# A minibinder against the sheet of an OmpA-like domain

The target, an OmpA-like domain-containing protein from Pseudomonadota, possibly a single domain of it: MLKLILSLSLLTSNPVFACIASENFDIYFSTDSSHISNFEIARIAKWAADQKINYANHLAKETTLISGHAEESEQRALALAQSRIQTAYALLEQLGFLRGTIKTSARVYSHGDVDNGRRVEISFLPDCPNKCCDGK

The starting design, a minibinder of 82 residues: SERIPLSPDLTVSIRSSKVGKQSTIQAEIFKPDGKEFRSLPVEPDKPDQNIDQLMAQYGLGPASPEFRREFKRLLAKAVAQQ

Co-folded model of the target and the binder:
């Protein structure tokens, strides 16, 4: 019984995500603002550097989707979502992150459609989506 | 937009959008409560690669032939709406 329980516990593995389809990052904003705070800048700078290291050999045909979000209760919500894209794009460009294909999407969310609609979602998809592609 | 099962807990739809003059096709991933939580870019000329990447991201096995057909059908609809 005890040996079987210990063996079963050792066979339960944590999820391994070494081979994932995309790397995602969320930049958060104050209501009615497209300004990226210094705290958020520090967060995205670290994340962007990590992606450049982790995918150095995969960056030839990558795609980055910059999805600007606003909540319908925000002033001029669609224009705000677009401004958030522009601010995020400028920051990612300054960080030297943007290579390959860059796509943008803007959307206004109704209440309950998403957990936090005051954000930009960065979806980074390398041509080979993870380190597993290097195994040859 | 039409949603198809990705797993017991997740559904996916495909949406086209336009910002300025650029059109974008993306997959949107939904939680069981119906809330969207991820958007992923889709390359229309590489549908099987996109499907395989999606399965890998959520720790799923190879996509069934039925899922591949439904995903490609939704992709074709999204391309037609551009």
């Amino acid at each position: 019984m005890l040996k079987l329980i210990l063996s079963l516990s050792l066979l339960t593995s944590n999820p391994v995500f070494a081979c994932i389809a995309s790397e995602n990052f969320d930049i958060y904003f104050s209501t009615d603002s497209s300004h990226i705070s210094n705290f958020e800048i520090a967060r995205i700078a670290k994340w962007a550097a990590d992606q450049k290291i982790n995918y150095a050999n995969h960056l030839a045909k990558e795609t980055t989707l910059i999805s600007g979000h606003a909540e319908e209760s925000e002033q001029r919500a669609l224009a705000l979502a677009q401004s958030r894209i522009q601010t995020a794009y400028a920051l990612l460009e300054q960080l030297g992150f943007l290579r390959g294909t860059i796509k943008t999407s803007a959307r206004v969310y109704s209440h309950g459609d998403v957990d936090n609609g005051r954000r930009v979602e960065i979806s980074f998809l390398p041509d080979c989506p993870n380190k597993c592609c290097d195994g040859k | 937009s039409e949603r198809i099962p990705l797993s017991p807990d997740l559904t996916v739809s495909i949406r086209s959008s336009k910002v300025g003059k650029q059109s974008t096709i993306q997959a949107e991933i939904f939680k069981p409560d119906g809330k969207e939580f991820r958007s992923l870019p889709v390359e229309p000329d590489k549908p099987d690669q996109n499907i395989d990447q999606l399965m890998a991201q959520y720790g799923l096995g190879p996509a069934s032939p039925e899922f591949r057909r439904e995903f490609k059908r939704l992709l074709a609809k999204a391309v037609a709406q551009q």

## The site

The site lay mostly on the target's β-strands, including the stretches I102–Y109 and R119–L125, and extended into neighbouring loops. It mixed nonpolar residues such as L65 and A106 with basic K103 and R107 and acidic D26, D115 and E121. The binder met this surface with strands 2, 3 and 4, their adjoining loops and helix 1.

Every structure and change in binding described here was predicted, and none was measured. Each mutant was made from, and compared with, the best design up to that point, called the template.

## The binder's strands and first helix

The double mutant V19L/F37I was predicted to bind better and became the template. On binder strand 2, valine had rested against the target's S105 and A106. The longer leucine kept A106 and reached T104 and the helix residue Q82. Position 37, on strand 4, only grazed the target's R119 and E121 with either side chain. Leucine's reach from strand to helix was a plausible source of the gain, but neither substitution was tested alone.

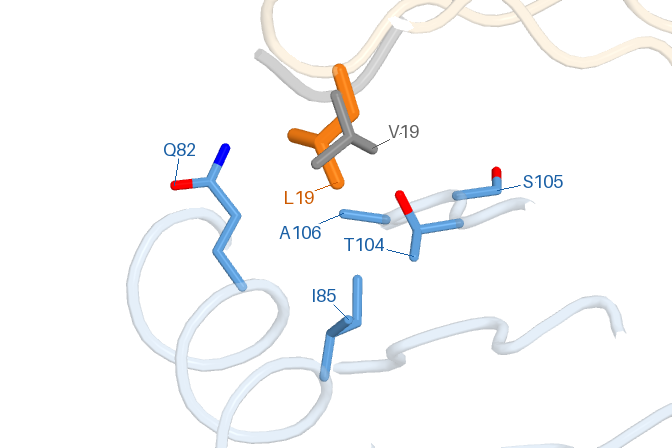
V19L beside target Q82, I85, T104, S105 and A106, with the old side chain gray, the new one orange and the target's residues blue. Throughout, dashed lines are the polar contacts of just the one model drawn; the description keeps to bonds found in a majority of the models.

Q53F ranked far worse and was discarded. In binder helix 1, glutamine had lain against the target's L125 and C128. Such nonpolar neighbours might seem to invite phenylalanine, yet the mutant could not be placed reliably on the target. The rigid ring may have been too bulky for a space that accommodated a slender, flexible side chain.

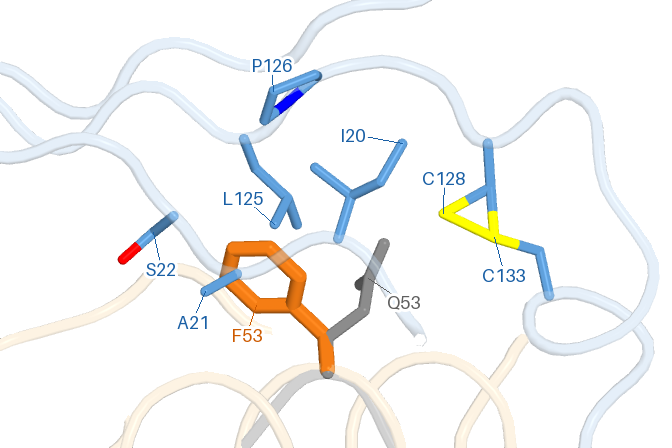
Q53F laid onto the earlier design's pose, with target I20, A21, S22, L125, P126, C128 and C133.

With A56Q, one turn along the same helix, predicted binding was much weaker, and the template kept its alanine. That methyl group had fitted against the target's C19 and A21, whereas the mutant had no dependable pose. The helix probably approached the target too closely here to admit a longer, polar side chain.

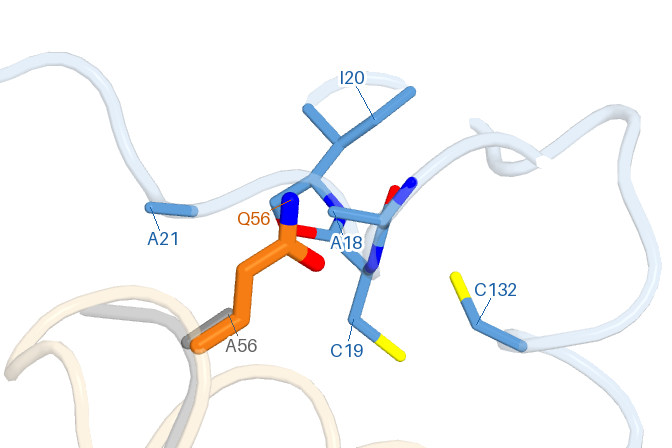
A56Q laid onto the earlier design's pose, with target A18, C19, I20, A21 and C132.

## The binder's loops

K31R ranked about the same as the template and was not adopted. Lysine in this binder loop formed a salt bridge with the target's D115, and so did arginine. The aspartate appeared to accept either kind of positive group.

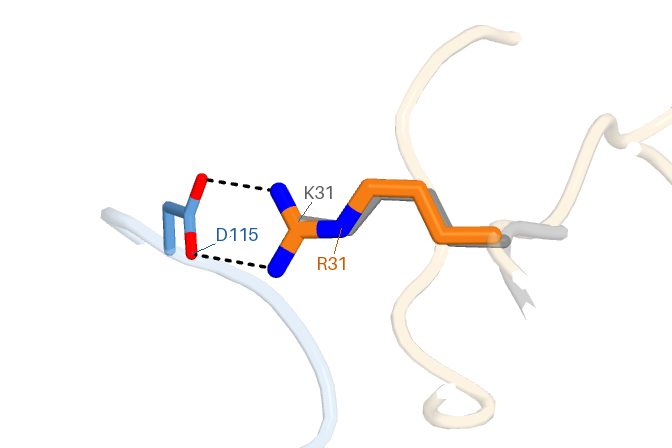
K31R beside target D115.

The substitution V42A was superior by the score and was carried forward. In the template, this loop valine had no stable contact with the target. With alanine, the backbone regained a hydrogen bond to the target's K103 seen in the starting design, while the backbone of binder S39 lost its bond to the target's S123. Removing a β-branched side chain may have let the loop settle more comfortably, although this exchange of bonds did not by itself explain the gain.

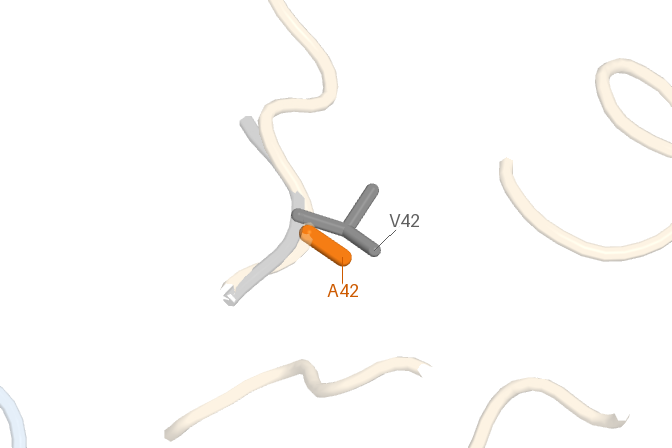
V42A, with no target residue close enough to be drawn.

K21D made the binder much less likely to bind, by the model, and was rejected. Neither residue at this loop position held a lasting contact with the target. Elsewhere, however, binder P41 came away from the target's T63, and the backbone of A42 lost its bond to the target's K103. The charge reversal presumably acted indirectly, through loop shape or longer-range electrostatics.

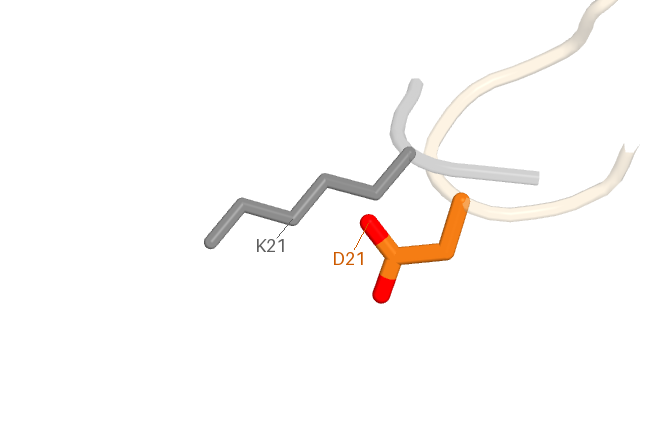
K21D, with no target residue within drawing distance.

## Across the strands and helix 1

Made together, L19Y and R38K ranked far worse, and neither was kept. Binder L19 had nestled among the target's Q82, T104 and A106, while binder R38, on strand 4, had leaned on the target's N24 and formed salt bridges with D26 and E121. No convincing complex emerged for the mutant. Tyrosine might have crowded the first site, or lysine served the second poorly, but this pair alone could not distinguish the two.

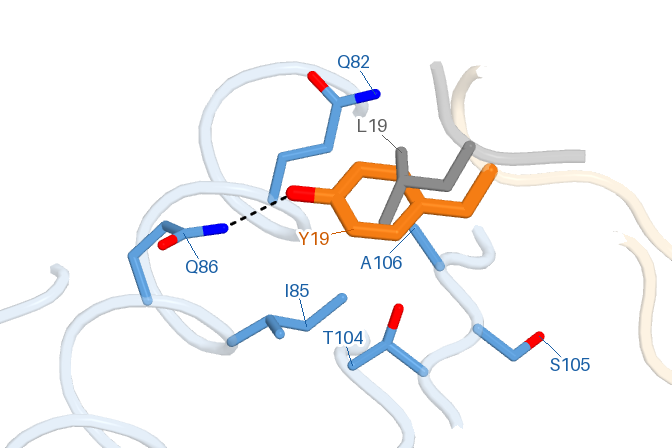
L19Y among target Q82, I85, Q86, T104, S105 and A106.

The Q49S mutant was predicted to bind far worse, so glutamine stayed. From binder helix 1 it had touched the target's C133, whereas serine made no persistent contact. The bond from the binder's A42 backbone to the target's K103 also disappeared. Serine was probably too short to support the helix against this target loop.

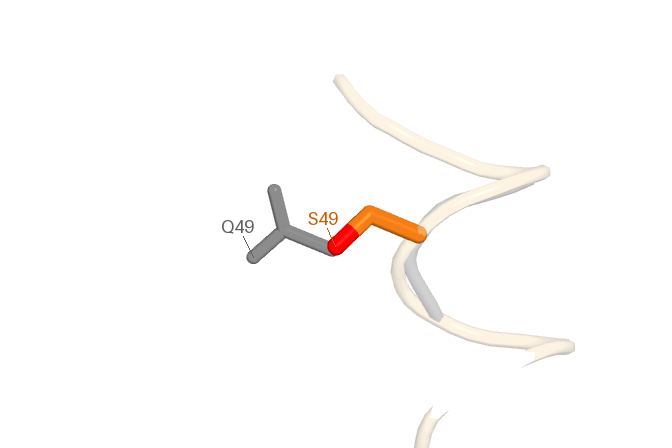
Q49S with the old binder laid onto the new pose and no target residue near enough to be drawn.

Q22D combined with K31N was inferior by the score and was set aside. On binder strand 3, Q22 had hydrogen-bonded to the backbone of the target's I102 and T104 and to the T104 side chain. Aspartate, which lacks the amide donor, kept only the side-chain bond. Neutral N31 gave up the salt bridge with the target's D115. In the binder's backbone, S39 regained its bond to target S123 and A42 lost its bond to target K103. Either substitution, or both, could have caused the decline.

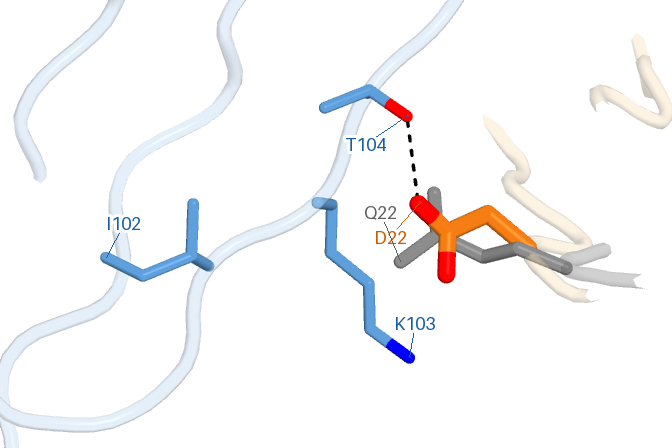
Q22D beside target I102, K103 and T104.

For S39D with Q49I, predicted binding was far weaker, and the template was retained. Binder S39 had bonded through its backbone to the target's E121, and binder Q49 had rested on the target's C133. The mutant's placement was too uncertain to assign new contacts. An aspartate near E121 could have been repelled, and branched isoleucine could have fitted badly in place of glutamine, but their effects were not separated.

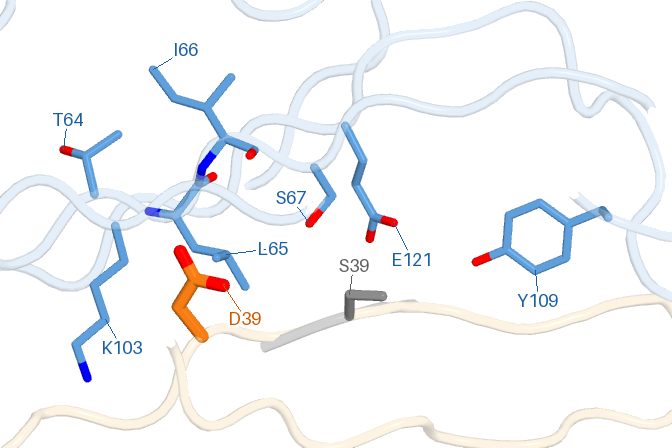
S39D laid onto the earlier design's pose, with target T64, L65, I66, S67, K103, Y109 and E121.

L19P was far inferior by the score and went no further. Leucine had spanned the target's Q82, T104 and A106, and with proline no trustworthy pose was found. Proline has less reach and no backbone NH, so it may have both removed that packing and distorted binder strand 2.

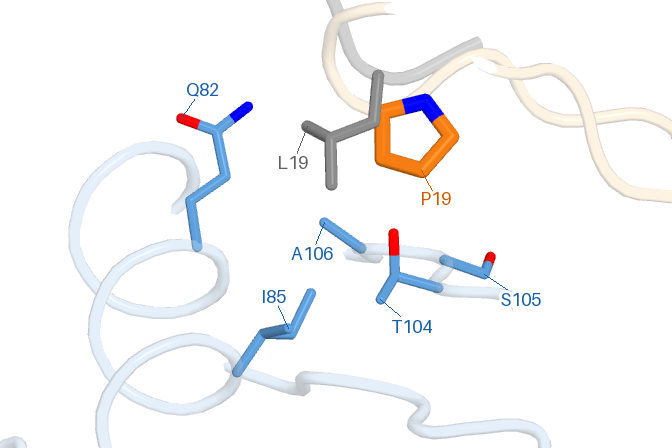
L19P with target Q82, I85, T104, S105 and A106.

## Charged side chains facing the target's sheet

E36L left predicted binding essentially unchanged and was not carried forward. The binder's loop glutamate had formed a salt bridge with the target's R107 and a hydrogen bond with Y109, but it also sat near the like charge of the target's E121. Leucine kept only the packing against Y109 and the backbone bond with the target's D113. Relief from repulsion may have offset the lost polar contacts.

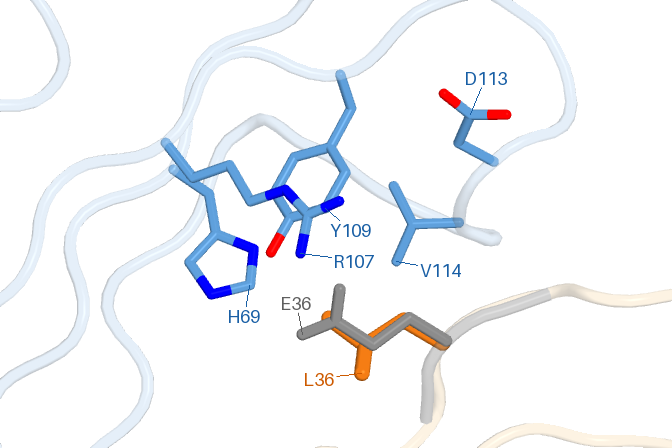
E36L among target H69, R107, Y109, D113 and V114.

The R15K mutant was much less likely to bind, by the model, and was dropped. On binder strand 2, arginine had lain against the target's R107 despite their shared charge. Lysine kept that charge but yielded no reliable complex. Flat guanidinium groups can stack and offer several hydrogen-bond donors, so lysine may have retained the repulsion without these compensations.

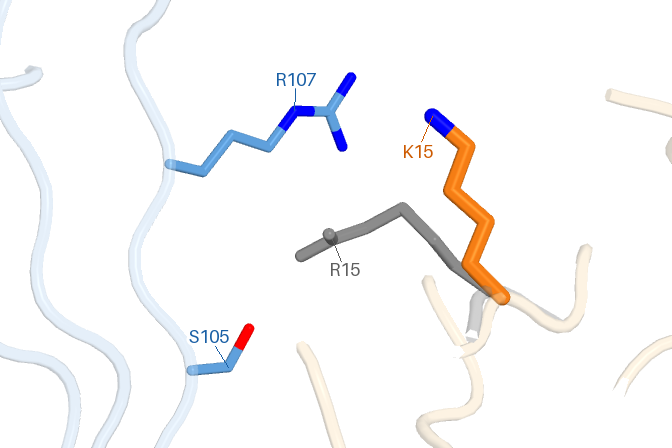
R15K laid onto the earlier design's pose, beside target S105 and R107.

R38K, now on its own, ranked far worse, and arginine remained. Where arginine had pressed against the target's N24 and paired with D26 and E121, lysine merely brushed N24 and E121. Binder A42 also lost its backbone bond to the target's K103. The site apparently needed arginine's reach and broad head group as well as its charge. This substitution could therefore have sufficed for the poor L19Y/R38K result, leaving the effect of tyrosine unknown.

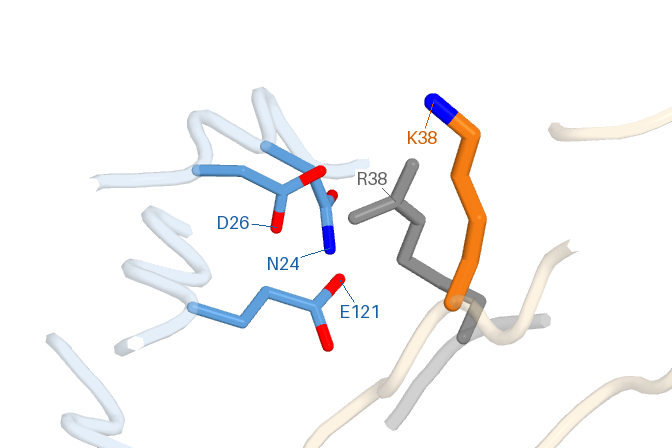
R38K beside target N24, D26 and E121.

With E43D, the design was predicted to bind about as well as before, and the template stood. This binder loop glutamate had only skimmed the target's T63 in the template, and the shorter aspartate made no consistent contact. Binder S39 recovered its backbone bond to the target's S123 without evident benefit. Side-chain length seemed to matter little here.

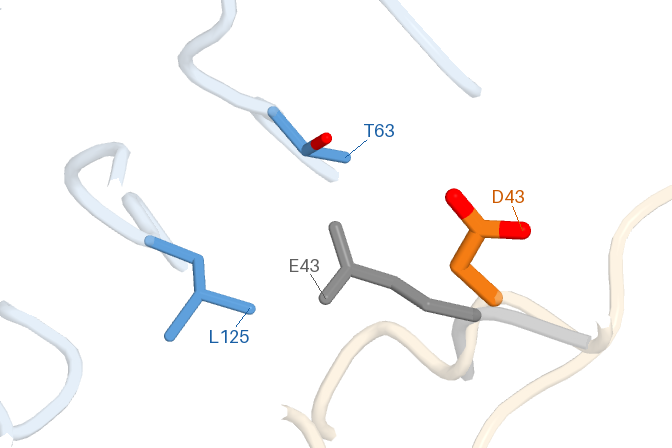
E43D near target T63 and L125.

## Strand 2, the loop before strand 4, and helix 2

The pair L19I and K77E ranked level with the template and was not retained. Isoleucine covered the target's T104, S105 and A106 but no longer reached Q82. Position 77, in binder helix 2, did not engage the target with either charge. The target's S123 gained a backbone bond from binder S39 and packing from binder P41. Position 19 seemed to tolerate another aliphatic residue of the same size, although opposing effects of the two substitutions could not be excluded.

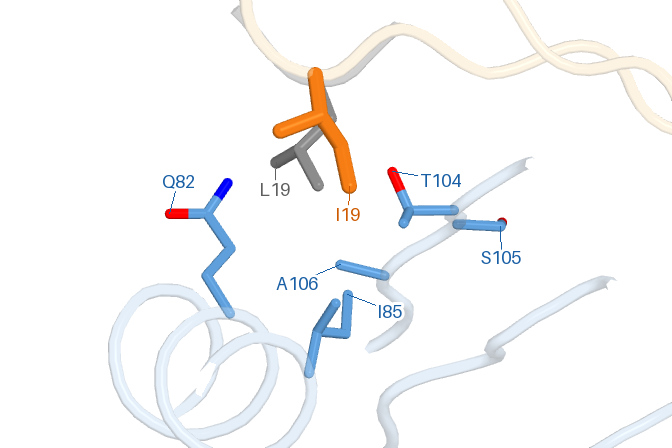
L19I among target Q82, I85, T104, S105 and A106.

E36Y gave stronger predicted binding and entered the template. Tyrosine surrendered glutamate's salt bridge with the target's R107 and hydrogen bond with Y109, but kept the backbone bond with D113. Its ring lay against the target's H69, Y109, V114 and E121, and a hydrogen bond to E121 replaced the close approach of like charges.

Other contacts shifted as well. Binder R15 and R38 gained bonds to the target's backbone at A106 and I122, respectively, and the binder's I37 backbone bonded to target R119. Binder K35 drew away from target G112 and D113, and R38 lost its salt bridge with E121. Since leucine had also removed the charge without a net gain, the advantage probably came from tyrosine's broader packing and its hydroxyl.

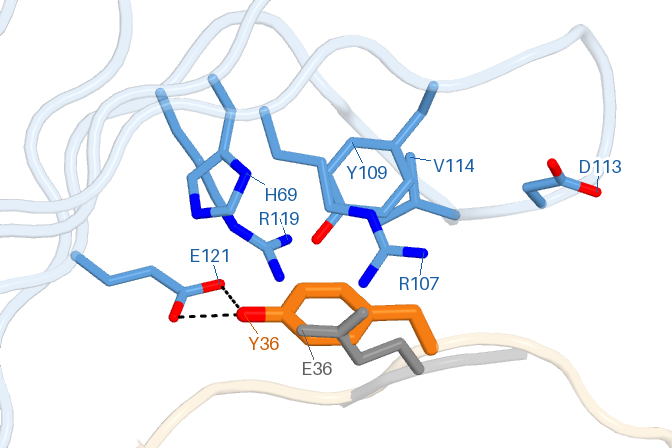
E36Y among target H69, R107, Y109, D113, V114, R119 and E121.

K77E alone was about as likely to bind as the template, by the model, and was left out. Again, neither side chain held a contact with the target. Binder Q53 and R68 picked up packing against the target's C133 and G135, respectively, while binder D52 came near the like charge of the target's D134. The charge at position 77 appeared unimportant.

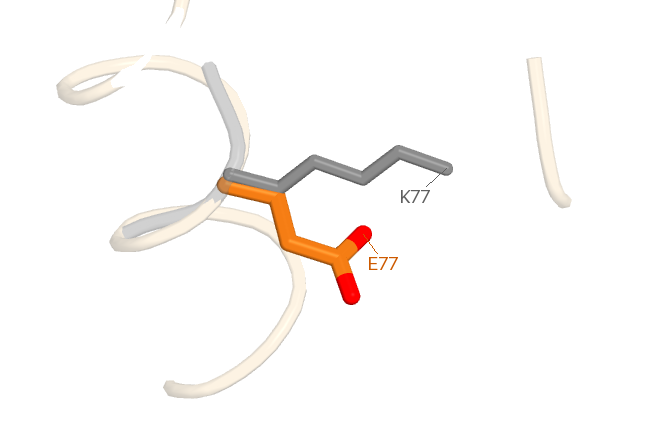
K77E, with no target residue near enough to be shown.

## The whole interface

The best design carried V19L, F37I, V42A and E36Y. It ranked far better than the starting design, and its interface was predicted with confidence.

Its sequence: SERIPLSPDLTVSIRSSKLGKQSTIQAEIFKPDGKYIRSLPAEPDKPDQNIDQLMAQYGLGPASPEFRREFKRLLAKAVAQQ

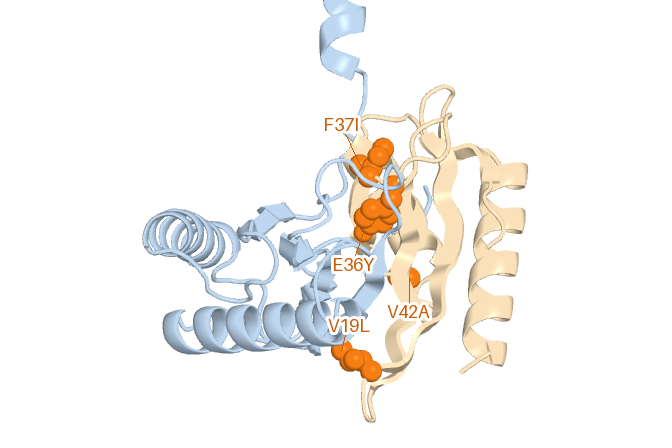
The final complex, with the target pale blue, the binder pale orange and the side chains that differ from the start as orange spheres.

## What the target asked of a binder

The predictions favored side chains whose shape suited the site as well as their charge. Binder position 36 did best with tyrosine, which could both pack near the target's Y109 and bond to E121. Position 19 suited a medium-sized aliphatic residue over the target's T104 and A106, though leucine's gain was seen only together with F37I. Arginine was strongly preferred to lysine at binder positions 15 and 38, whereas either served at 31, opposite the target's D115. Glutamine at 22 supplied bonds to the target's backbone, but its contribution was never isolated.

In binder helix 1, the predictions favored glutamine at 49 and 53 and a small residue at 56. Alanine was also preferred to valine at 42, perhaps for loop shape, since it had no steady target contact in the final complex. Positions 43 and 77 tolerated the changes tried.

By the same predictions, the changes to avoid in the binder were added bulk at 53 or 56, a short side chain at 49, proline at 19, lysine at 15 or 38, and aspartate at 21, even though that position lay off the contact surface. Aspartate at 22 or 39 and loss of the positive charge at 31 were also suspect, on the weaker evidence of double mutants.